Interviewer: The target is Monooxygenase component B, and the binder is an 81-residue miniprotein.
Target sequence: MIDSRELRNALGHFATGVTVVTTRNAAGAPIGVTINSFASLSLDPPLILWSLAKKSHSLAAFEAAPHFAVHVLAADQRALSDRFARSSDDKFADVRASSGLGDVPLLPHCAAVFQCSVEHCYDGGDHMIVVGRVQRFATDDRPPLLFYRGRYASGDDAPQALGSLVRVVC
Starting binder sequence: QLSRREMIWRIARLLAQAIRLIDTAREALRSKGGDGDSDSPSSDFTGSESDMSSEEYAEHLIAVAKQMLEEARALLERLRQ

Predicted complex (target, then binder):
């Protein structure tokens, strides 16, 4: 029997970025959750994946929603990460979100945003695996928020030549 | 604006997923004491906000499965019209 705490600690040796994934529930309320299981999957077709714990209060919304947005957080967005990591009815109360694909809430100032339609959902034991087809994306050249062994870290290095940056804004 | 083929595919996916959630709820109710992750704060961001009892977790999963079945039934009605 593998010990879950030991496995979780071992898995934490793989440093990740930090994301917030957003959607709307059936009543039109904005939904968001902090996720560090985001990964690329395919370039053609353009696919990404992430997973959500079945214990999440957001499970119903993400199971039902046809669209979602993945926000790759920048190093200075730890507070946003903490906000969406907690169970709360008012996660969006002080957040200025705009609307994206399928009216999905978009969070400002992130290092990258991927707006997706749901392609597949798979069972992953105590998680649901969500595969998204990327319909729109945008980037901003900002150092990423990192997560390693249960702690935040940052990639603060900016490109040396900081002329105009090409950005795709959807 | 799903095509007929897409509606059939979505119905099948919703049914399969609802079954998996119901099975997970059954397993949660068969487990007693200590099944909660009370001694391990989450060290990753998997979306788990839960301090649910086994019964609360099962009720939560059943509610999501019910929602999925209702959507599947609505799609089936659209196919018949």
């Amino acid at each position: 029997m593998i010990d879950s705490r030991e496995l979780r600690n071992a898995l934490g040796h793989f440093a990740t970025g930090v994301t917030v994934v957003t959607t709307r529930n059936a009543a039109g309320a904005p939904i968001g959750v902090t996720i560090n299981s985001f990964a690329s999957l395919s370039l053609d077709p353009p696919l990404i994946l992430w997973s959500l714990a079945k214990k999440s209060h957001s499970l119903a919304a993400f199971e039902a929603a046809p669209h979602f947005a993945v926000h790759v957080l920048a190093a200075d967005q730890r507070a946003l990460s903490d906000r969406f990591a907690r169970s709360s009815d008012d996660k969006f109360a002080d957040v200025r979100a705009s609307s994206g694909l399928g009216d999905v809430p978009l969070l400002p100032h992130c290092a990258a945003v991927f707006q997706c339609s749901v392609e597949h959902c798979y069972d992953g034991g105590d998680h649901m695996i969500v595969v998204g087809r990327v319909q729109r994306f945008a980037t901003d050249d900002r150092p990423p928020l990192l997560f390693y062994r249960g702690r935040y870290a940052s990639g603060d290095d900016a490109p040396q030549a900081l002329g105009s940056l090409v950005r795709v804004v959807c | 604006q799903l095509s007929r083929r897409e509606m059939i595919w979505r119905i099948a996916r919703l049914l399969a997923q609802a079954i998996r959630l119901i099975d997970t709820a059954r397993e949660a109710l068969r487990s007693k004491g200590g099944d909660g992750d009370s001694d391990s704060p989450s060290s990753d961001f998997t979306g788990s906000e839960s301090d649910m009892s086994s019964e609360e977790y099962a009720e939560h999963l059943i509610a999501v499965a019910k929602q999925m079945l209702e959507e599947a039934r609505a799609l089936l009605e659209r196919l018949r019209q």
Every structure and every outcome here is computed, not measured, so any of the predicted effects on binding may be mistaken.

Interviewer: Trial 1 makes three swaps in the starting binder: valine in place of Thr24, asparagine in place of Ser50 and arginine in place of Tyr57. What do the old residues do?

Designer: Thr24, on the binder's first helix, hydrogen-bonds to the target's Lys54. Ser50, in the loop, only grazes the target's Lys55. Tyr57, on the second helix, lies against both lysines. With the swaps, the design ranks far worse, and the start remains the running best. The model no longer settles on a trustworthy placement, so there are no new contacts to read. Arginine probably suits this spot poorly, since it brings positive charge to two lysines, but the three swaps are not separated.

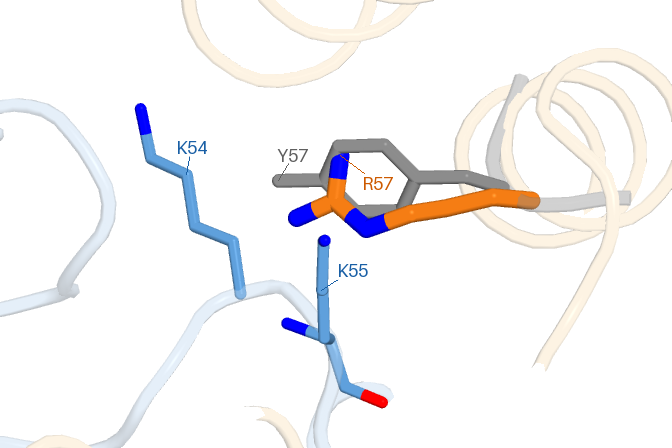
Arginine (orange) in place of the binder's Tyr57 (gray), laid onto the earlier pose, with the target's Lys54 and Lys55 in blue. Dashes in these pictures mark polar contacts in a single prediction; a bond that most other predictions lack is treated as absent in the text.

Interviewer: Trial 2 puts arginine in place of Gln17, phenylalanine in place of Thr46 and aspartate in place of Ser48.

Designer: Gln17, on helix 1, hydrogen-bonds to the backbone of the target's Cys121 and rests on that residue. In the loop, Thr46 pairs backbone to backbone with the target's Ala53 and touches His127, while Ser48 has only slight contact with Ala53 and Lys55.

The trio ranks better and becomes the running best. Arg17 now forms a salt bridge with the target's Glu63. Phe46 nestles among Val18, Thr34, Ile35, Asn36, Ala85, Phe147 and Tyr152, and Asp48 hydrogen-bonds to Ser56 and Ser58 and forms a salt bridge with Lys91. The whole pose shifts, and the neighboring Phe45 gives up Val18, Thr34 and Ile35. A likely reason is that the new side chains match their surroundings in charge and greasiness, though no single swap can take the credit.

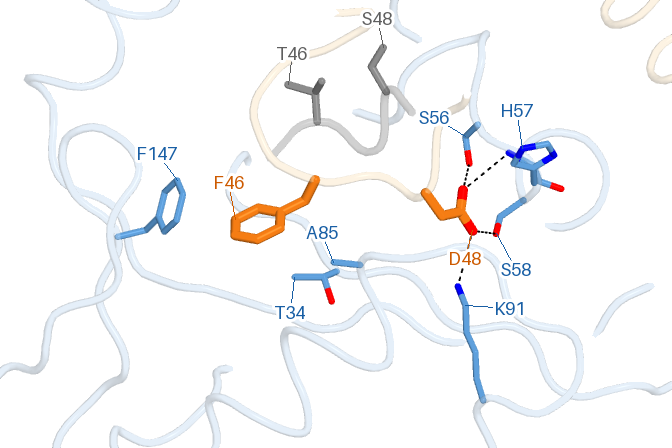
Phenylalanine in place of Thr46 and aspartate in place of Ser48, with the old binder laid onto the new pose, near target residues including Thr34, Ser56, Ser58, Lys91 and Phe147.

Interviewer: Trial 3 builds on that design: glutamate in place of Ser40, serine in place of Asp44 and tyrosine in place of His60.

Designer: Ser40 and Asp44 are loop residues with light contacts, the first with the target's Arg5, the second with Arg8, Asn36 and His127. His60, on helix 2, hydrogen-bonds to the backbone of the target's Lys54.

The modelled interface deteriorates badly, and the running best stands. Again no dependable pose emerges. Removing Asp44's negative charge beside Arg8 may contribute, but the other two swaps could matter as much.

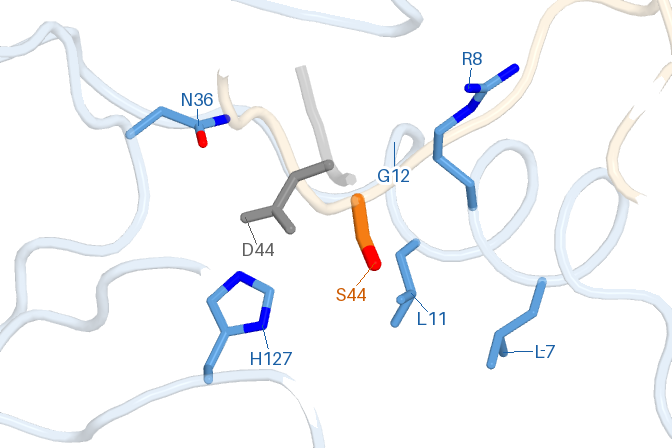
Serine in place of Asp44, laid onto the earlier pose, near the target's Arg8, Asn36 and His127.

Interviewer: In trial 4, arginine stands in place of Gly47, alanine in place of Ser50 and isoleucine in place of Val64.

Designer: Gly47, in the loop, pairs its backbone with that of the target's Thr34. Ser50 hydrogen-bonds to the target's His57, and Val64, on helix 2, sits on Leu59 and Ala60.

This one is computed to be strongly unfavorable, so nothing carries forward. Ile64 keeps both of valine's contacts. Ala50 still rests on His57 and gains a backbone pairing with Lys55. Arg47 loses the pairing with Thr34 and just brushes Ala85. The likeliest problem is a large, charged side chain where glycine had none.

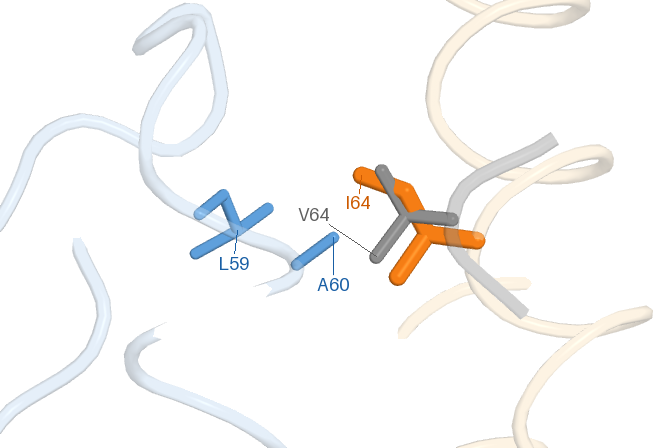
Isoleucine in place of Val64, beside the target's Leu59 and Ala60.

Interviewer: Trial 5 brings aspartate in place of Thr24, leucine in place of Pro41 and tyrosine in place of Glu49.

Designer: Thr24 hydrogen-bonds to the target's Lys54, as it does at the start. The loop residue Pro41 grazes Arg8, and Glu49, also in the loop, lies along Lys55.

The design ranks better, and all three swaps join the running best. Asp24 forms a salt bridge with Lys54, despite sitting near the like-charged Asp123. Tyr49 covers Ala53 and Lys55, while Leu41 has only faint contact with Arg8 and Asp126. Elsewhere, the binder's Arg10 gains a hydrogen bond to the backbone of Ala64. Pairing a negative charge with Lys54 is a plausible benefit, though not an isolated one.

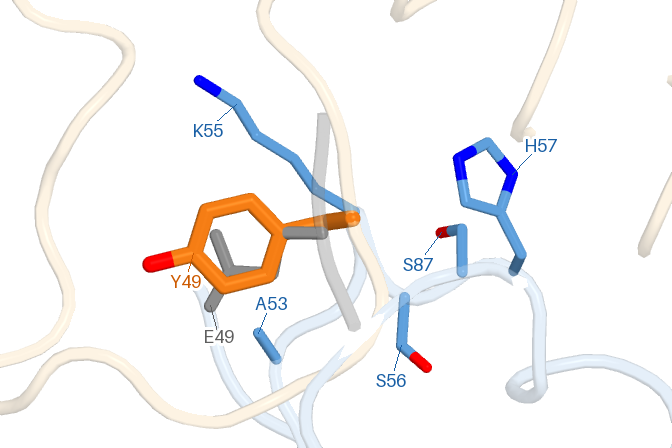
Tyrosine in place of Glu49, near the target's Ala53, Lys55, Ser56, His57 and Ser87.

Interviewer: Trial 6 tests asparagine at two loop positions, in place of Ser40 and of Asp48.

Designer: Ser40 scarcely meets the target's Lys55. Asp48 is busy: it hydrogen-bonds to Ser56, Ser58 and His57, forms a salt bridge with Lys91, and its backbone bonds to Ser87.

The result is about level, so the running best is unchanged. Asn40 gains a hydrogen bond to Lys55, but Asn48 holds nothing steadily. Arg17 regains Cys121 and Arg13 rests on Tyr122, while Arg10 and Leu14 lose their contacts with Ala64. Those gains may offset the losses, but the contacts don't really explain why losing so much at position 48 costs so little.

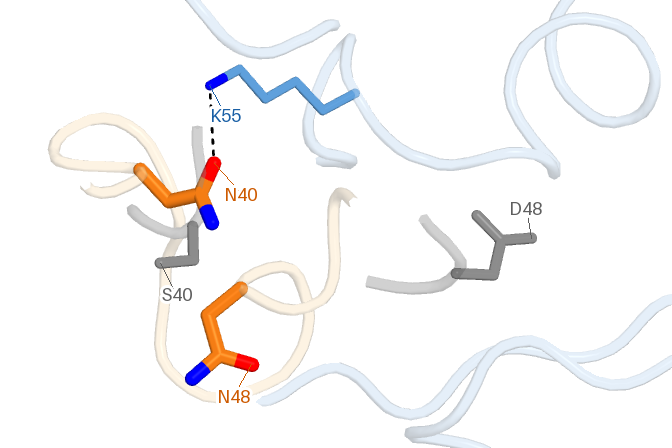
Asparagine in place of Asp48 and of Ser40, with the old binder laid onto the new pose, near the target's Lys55.

Interviewer: Trial 7 has valine in place of Arg13 and tyrosine in place of Ser42.

Designer: Arg13, on helix 1, touches the target's Val118 lightly, and Ser42, in the loop, does the same with Arg8.

The pair makes no real difference to the ranking and is not carried forward. Val13 merely grazes Cys121, and Tyr42 finds no lasting partner. Neither old residue has much contact to lose, which probably explains the flat result.

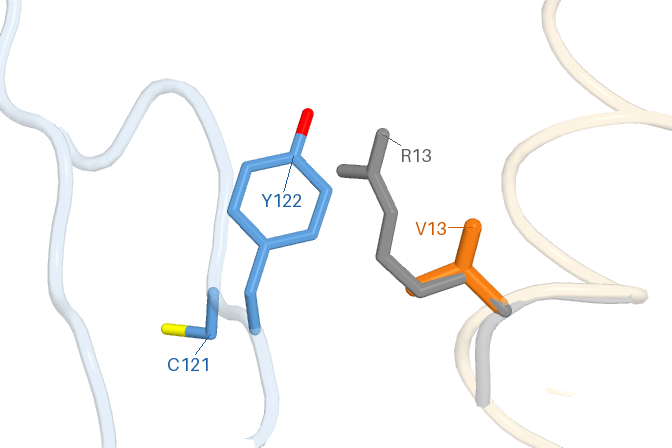
Valine in place of Arg13, with the old binder laid onto the new pose, near the target's Cys121 and Tyr122.

Interviewer: In trial 8, glutamine goes in place of both Arg20 and Ser38.

Designer: Arg20, on helix 1, forms a salt bridge with the target's Asp123 but also sits close to Lys54, which shares its positive charge. Ser38, in the loop, has no steady contact.

The modelled interface improves, and both swaps enter the running best. Gln20 still rests on Asp123, Gln38 lightly meets Lys55, and Arg17 regains Cys121. Relief from the repulsion near Lys54 may outweigh the lost salt bridge, though Gln38 could also play a part.

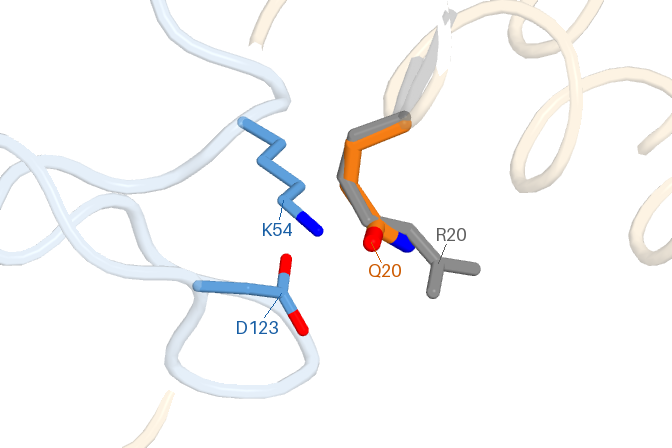
Glutamine in place of Arg20, near the target's Lys54 and Asp123.

Interviewer: Trial 9 sets glycine in place of Ser43 and tyrosine in place of Phe45.

Designer: Both are loop residues. Ser43 skims the target's His127, and Phe45 lies against Arg8 and Phe147.

The design ranks worse, so the running best holds. Oddly, Tyr45 keeps both of phenylalanine's contacts and adds Gly150, while Gly43 lightly meets Arg8. The contacts don't explain the decline.

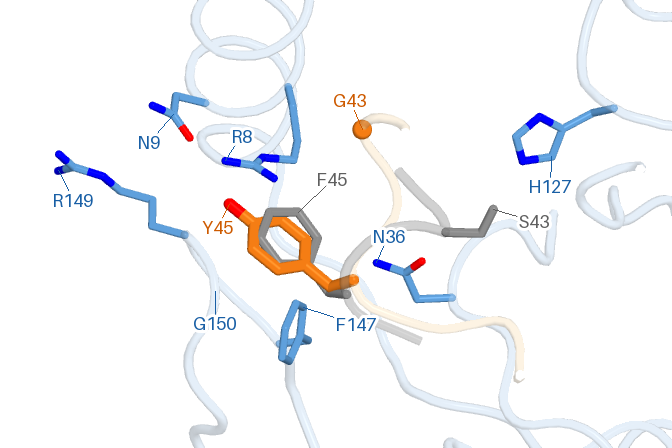
Tyrosine in place of Phe45 and glycine in place of Ser43, near target residues including Arg8, His127, Phe147 and Gly150.

Interviewer: Trial 10 repeats glycine in place of Ser43, now with leucine in place of Met68.

Designer: Ser43 has the same faint touch on His127. Met68, on helix 2, sits on the target's Glu63.

The ranking hardly moves, and the running best stays. Leu68 covers Glu63 and Ala64, a reasonable exchange of one greasy side chain for another. Because the glycine swap is tolerated here, suspicion for trial 9 shifts toward Tyr45, without proving it.

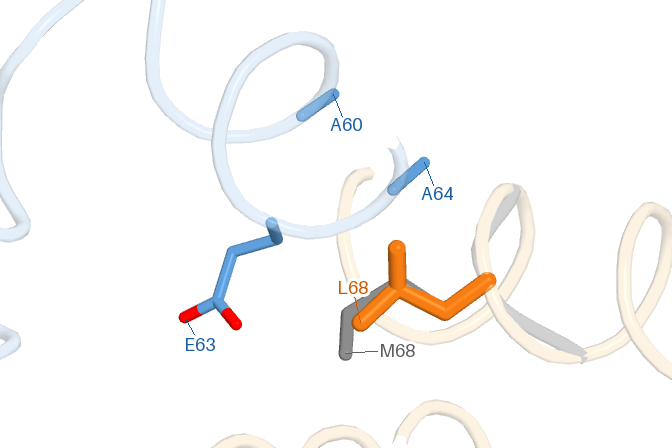
Leucine in place of Met68, near the target's Ala60, Glu63 and Ala64.

Interviewer: Trial 11 combines glycine in place of Ser40, serine in place of Gly47 and arginine in place of Ile62.

Designer: Ser40 barely meets the target's Asp126. Gly47 is lightly in touch with Val33, Thr34 and Ala85. Ile62, on helix 2, has no steady target contact.

Together they are computed to be unfavorable and are dropped. Ser47 grazes Ala53 and Ala85, while Gly40 and Arg62 hold nothing. Asp48 loses its hydrogen bond to the backbone of His57, and Met52 leaves Lys55. Added bulk at position 47 is one possible cause, but the contacts leave it open.

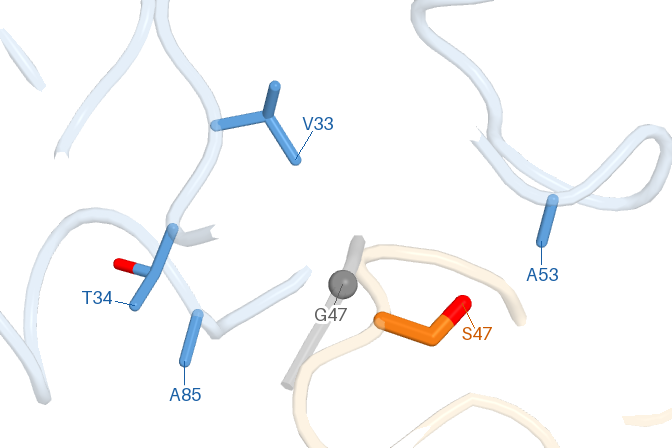
Serine in place of Gly47, near the target's Val33, Thr34, Ala53 and Ala85.

Interviewer: Trial 12 offers methionine in place of Arg13, leucine in place of Phe46 and phenylalanine in place of Leu61.

Designer: In the running best, Arg13 rests on the target's Val118 and Cys121. Phe46 fills the area around Val18, Thr34, Asn36, Phe147 and Tyr152. Leu61, on helix 2, slightly touches Lys54 and Leu59.

The design ranks far worse, and none of it is kept. Leu46 retains most of the pocket but loses Tyr152, Met13 moves to Tyr122, and Phe61 lies on Lys54. Losing the aromatic ring at position 46 may hurt, though the three swaps remain tangled.

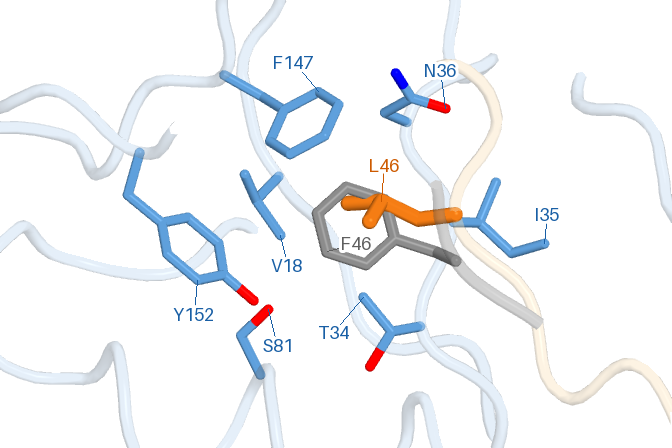
Leucine in place of Phe46, near target residues including Val18, Thr34, Asn36, Phe147 and Tyr152.

Interviewer: Trial 13 places tyrosine in place of Arg13, aspartate in place of Ser43 and, once more, phenylalanine in place of Leu61.

Designer: The old contacts are those already described: Arg13 on Val118 and Cys121, Ser43 faintly on His127, Leu61 faintly on Lys54 and Leu59.

The modelled interface deteriorates severely, and the running best survives. The prediction gives no reliable pose, so contacts can't supply a reason. Phe61 is common to this trial and the previous one, which makes it suspect, not guilty.

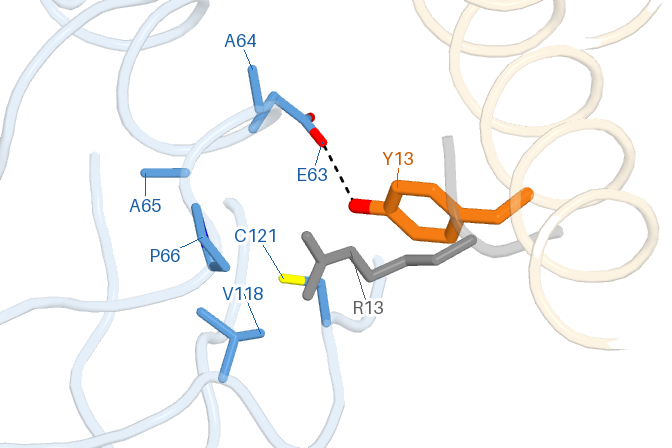
Tyrosine in place of Arg13, near target residues including Glu63, Pro66, Val118 and Cys121.

Interviewer: In trial 14, lysine comes in place of Arg17 and tryptophan in place of Leu21.

Designer: Both sit on helix 1. Arg17 forms the salt bridge with the target's Glu63 and also lies on Cys121 and Met128. Leu21 rests on Lys54.

The pair ranks far worse and is left out. Trp21 gains plenty, touching Lys54, Leu59, Glu63 and Met128 and hydrogen-bonding to Glu63. Lys17, however, keeps only a trace of contact with Glu63, and Arg10 loses Ala64 and Pro66. The bulky tryptophan may be taking over arginine's partner, so more contact at one position need not help the whole.

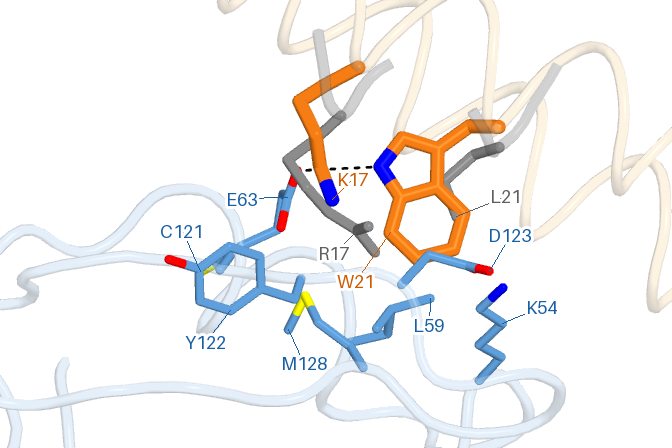
Lysine in place of Arg17 and tryptophan in place of Leu21, near target residues including Lys54, Glu63, Cys121 and Met128.

Interviewer: Trial 15 uses alanine three times, in place of Leu21, Asp44 and Leu61.

Designer: Leu21 lies on the target's Lys54, Asp44 now forms a salt bridge with Arg8, and Leu61 has its slight contact with Lys54 and Leu59.

The outcome is far worse, with no believable placement, and the running best is untouched. Losing the charge opposite Arg8 is a plausible cause, as is trimming two leucines; the trial can't separate them.

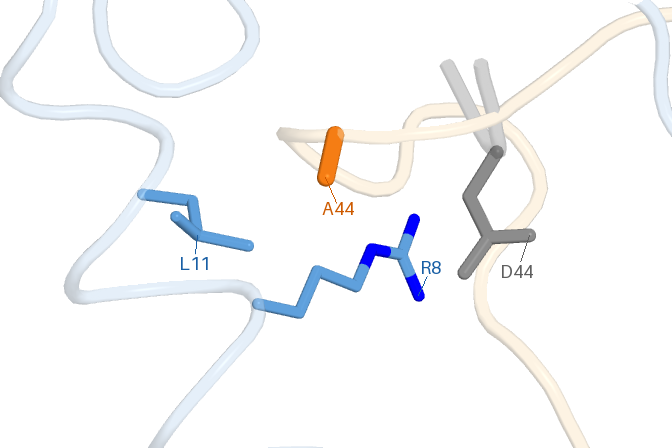
Alanine in place of Asp44, laid onto the earlier pose, near the target's Arg8 and Leu11.

Interviewer: Which design ends up on top?

Designer: The one from trial 8, which is predicted to rank far better than the start. It carries Arg17, Gln20, Asp24, Gln38, Leu41, Phe46, Asp48 and Tyr49.
Best binder sequence: QLSRREMIWRIARLLARAIQLIDDAREALRSKGGDGDQDSLSSDFFGDYSDMSSEEYAEHLIAVAKQMLEEARALLERLRQ

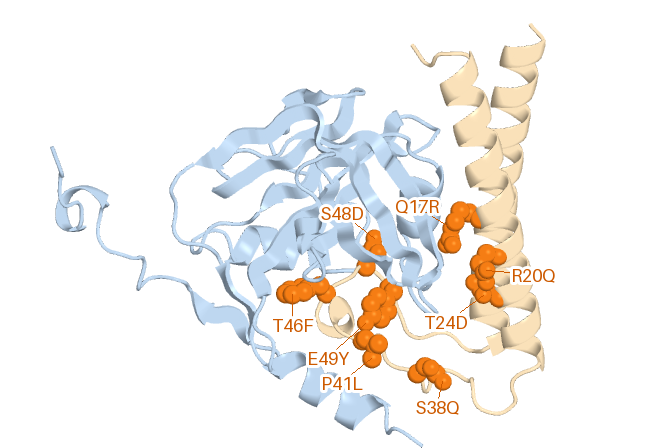
The whole final complex, with the target in pale blue, the binder in pale orange and the side chains that differ from the start as orange spheres.

Interviewer: So what does this target want from a binder?

Designer: The predictions favor matching charge on helix 1. Arginine at 17 faces Glu63, aspartate at 24 faces Lys54, and uncharged glutamine at 20 sits between Lys54 and Asp123. In the loop, they favor phenylalanine at 46, among Val18, Thr34, Phe147 and Tyr152, and probably at 45 too. Aspartate at 44 suits Arg8; both trials that remove it fail, though always alongside other swaps. Aspartate at 48 makes many contacts, yet asparagine ranks level, so its charge is not clearly essential.

Tyrosine at 49 and 57 covers the lysines, and position 64 takes a small greasy side chain against Leu59 and Ala60. At 68, methionine and leucine look interchangeable.

What to avoid is less certain, because the swaps come in groups: extra positive charge near Lys54 and Lys55, anything larger than glycine at 47, and changes to Leu21 or Leu61, which appear only in designs that rank far worse.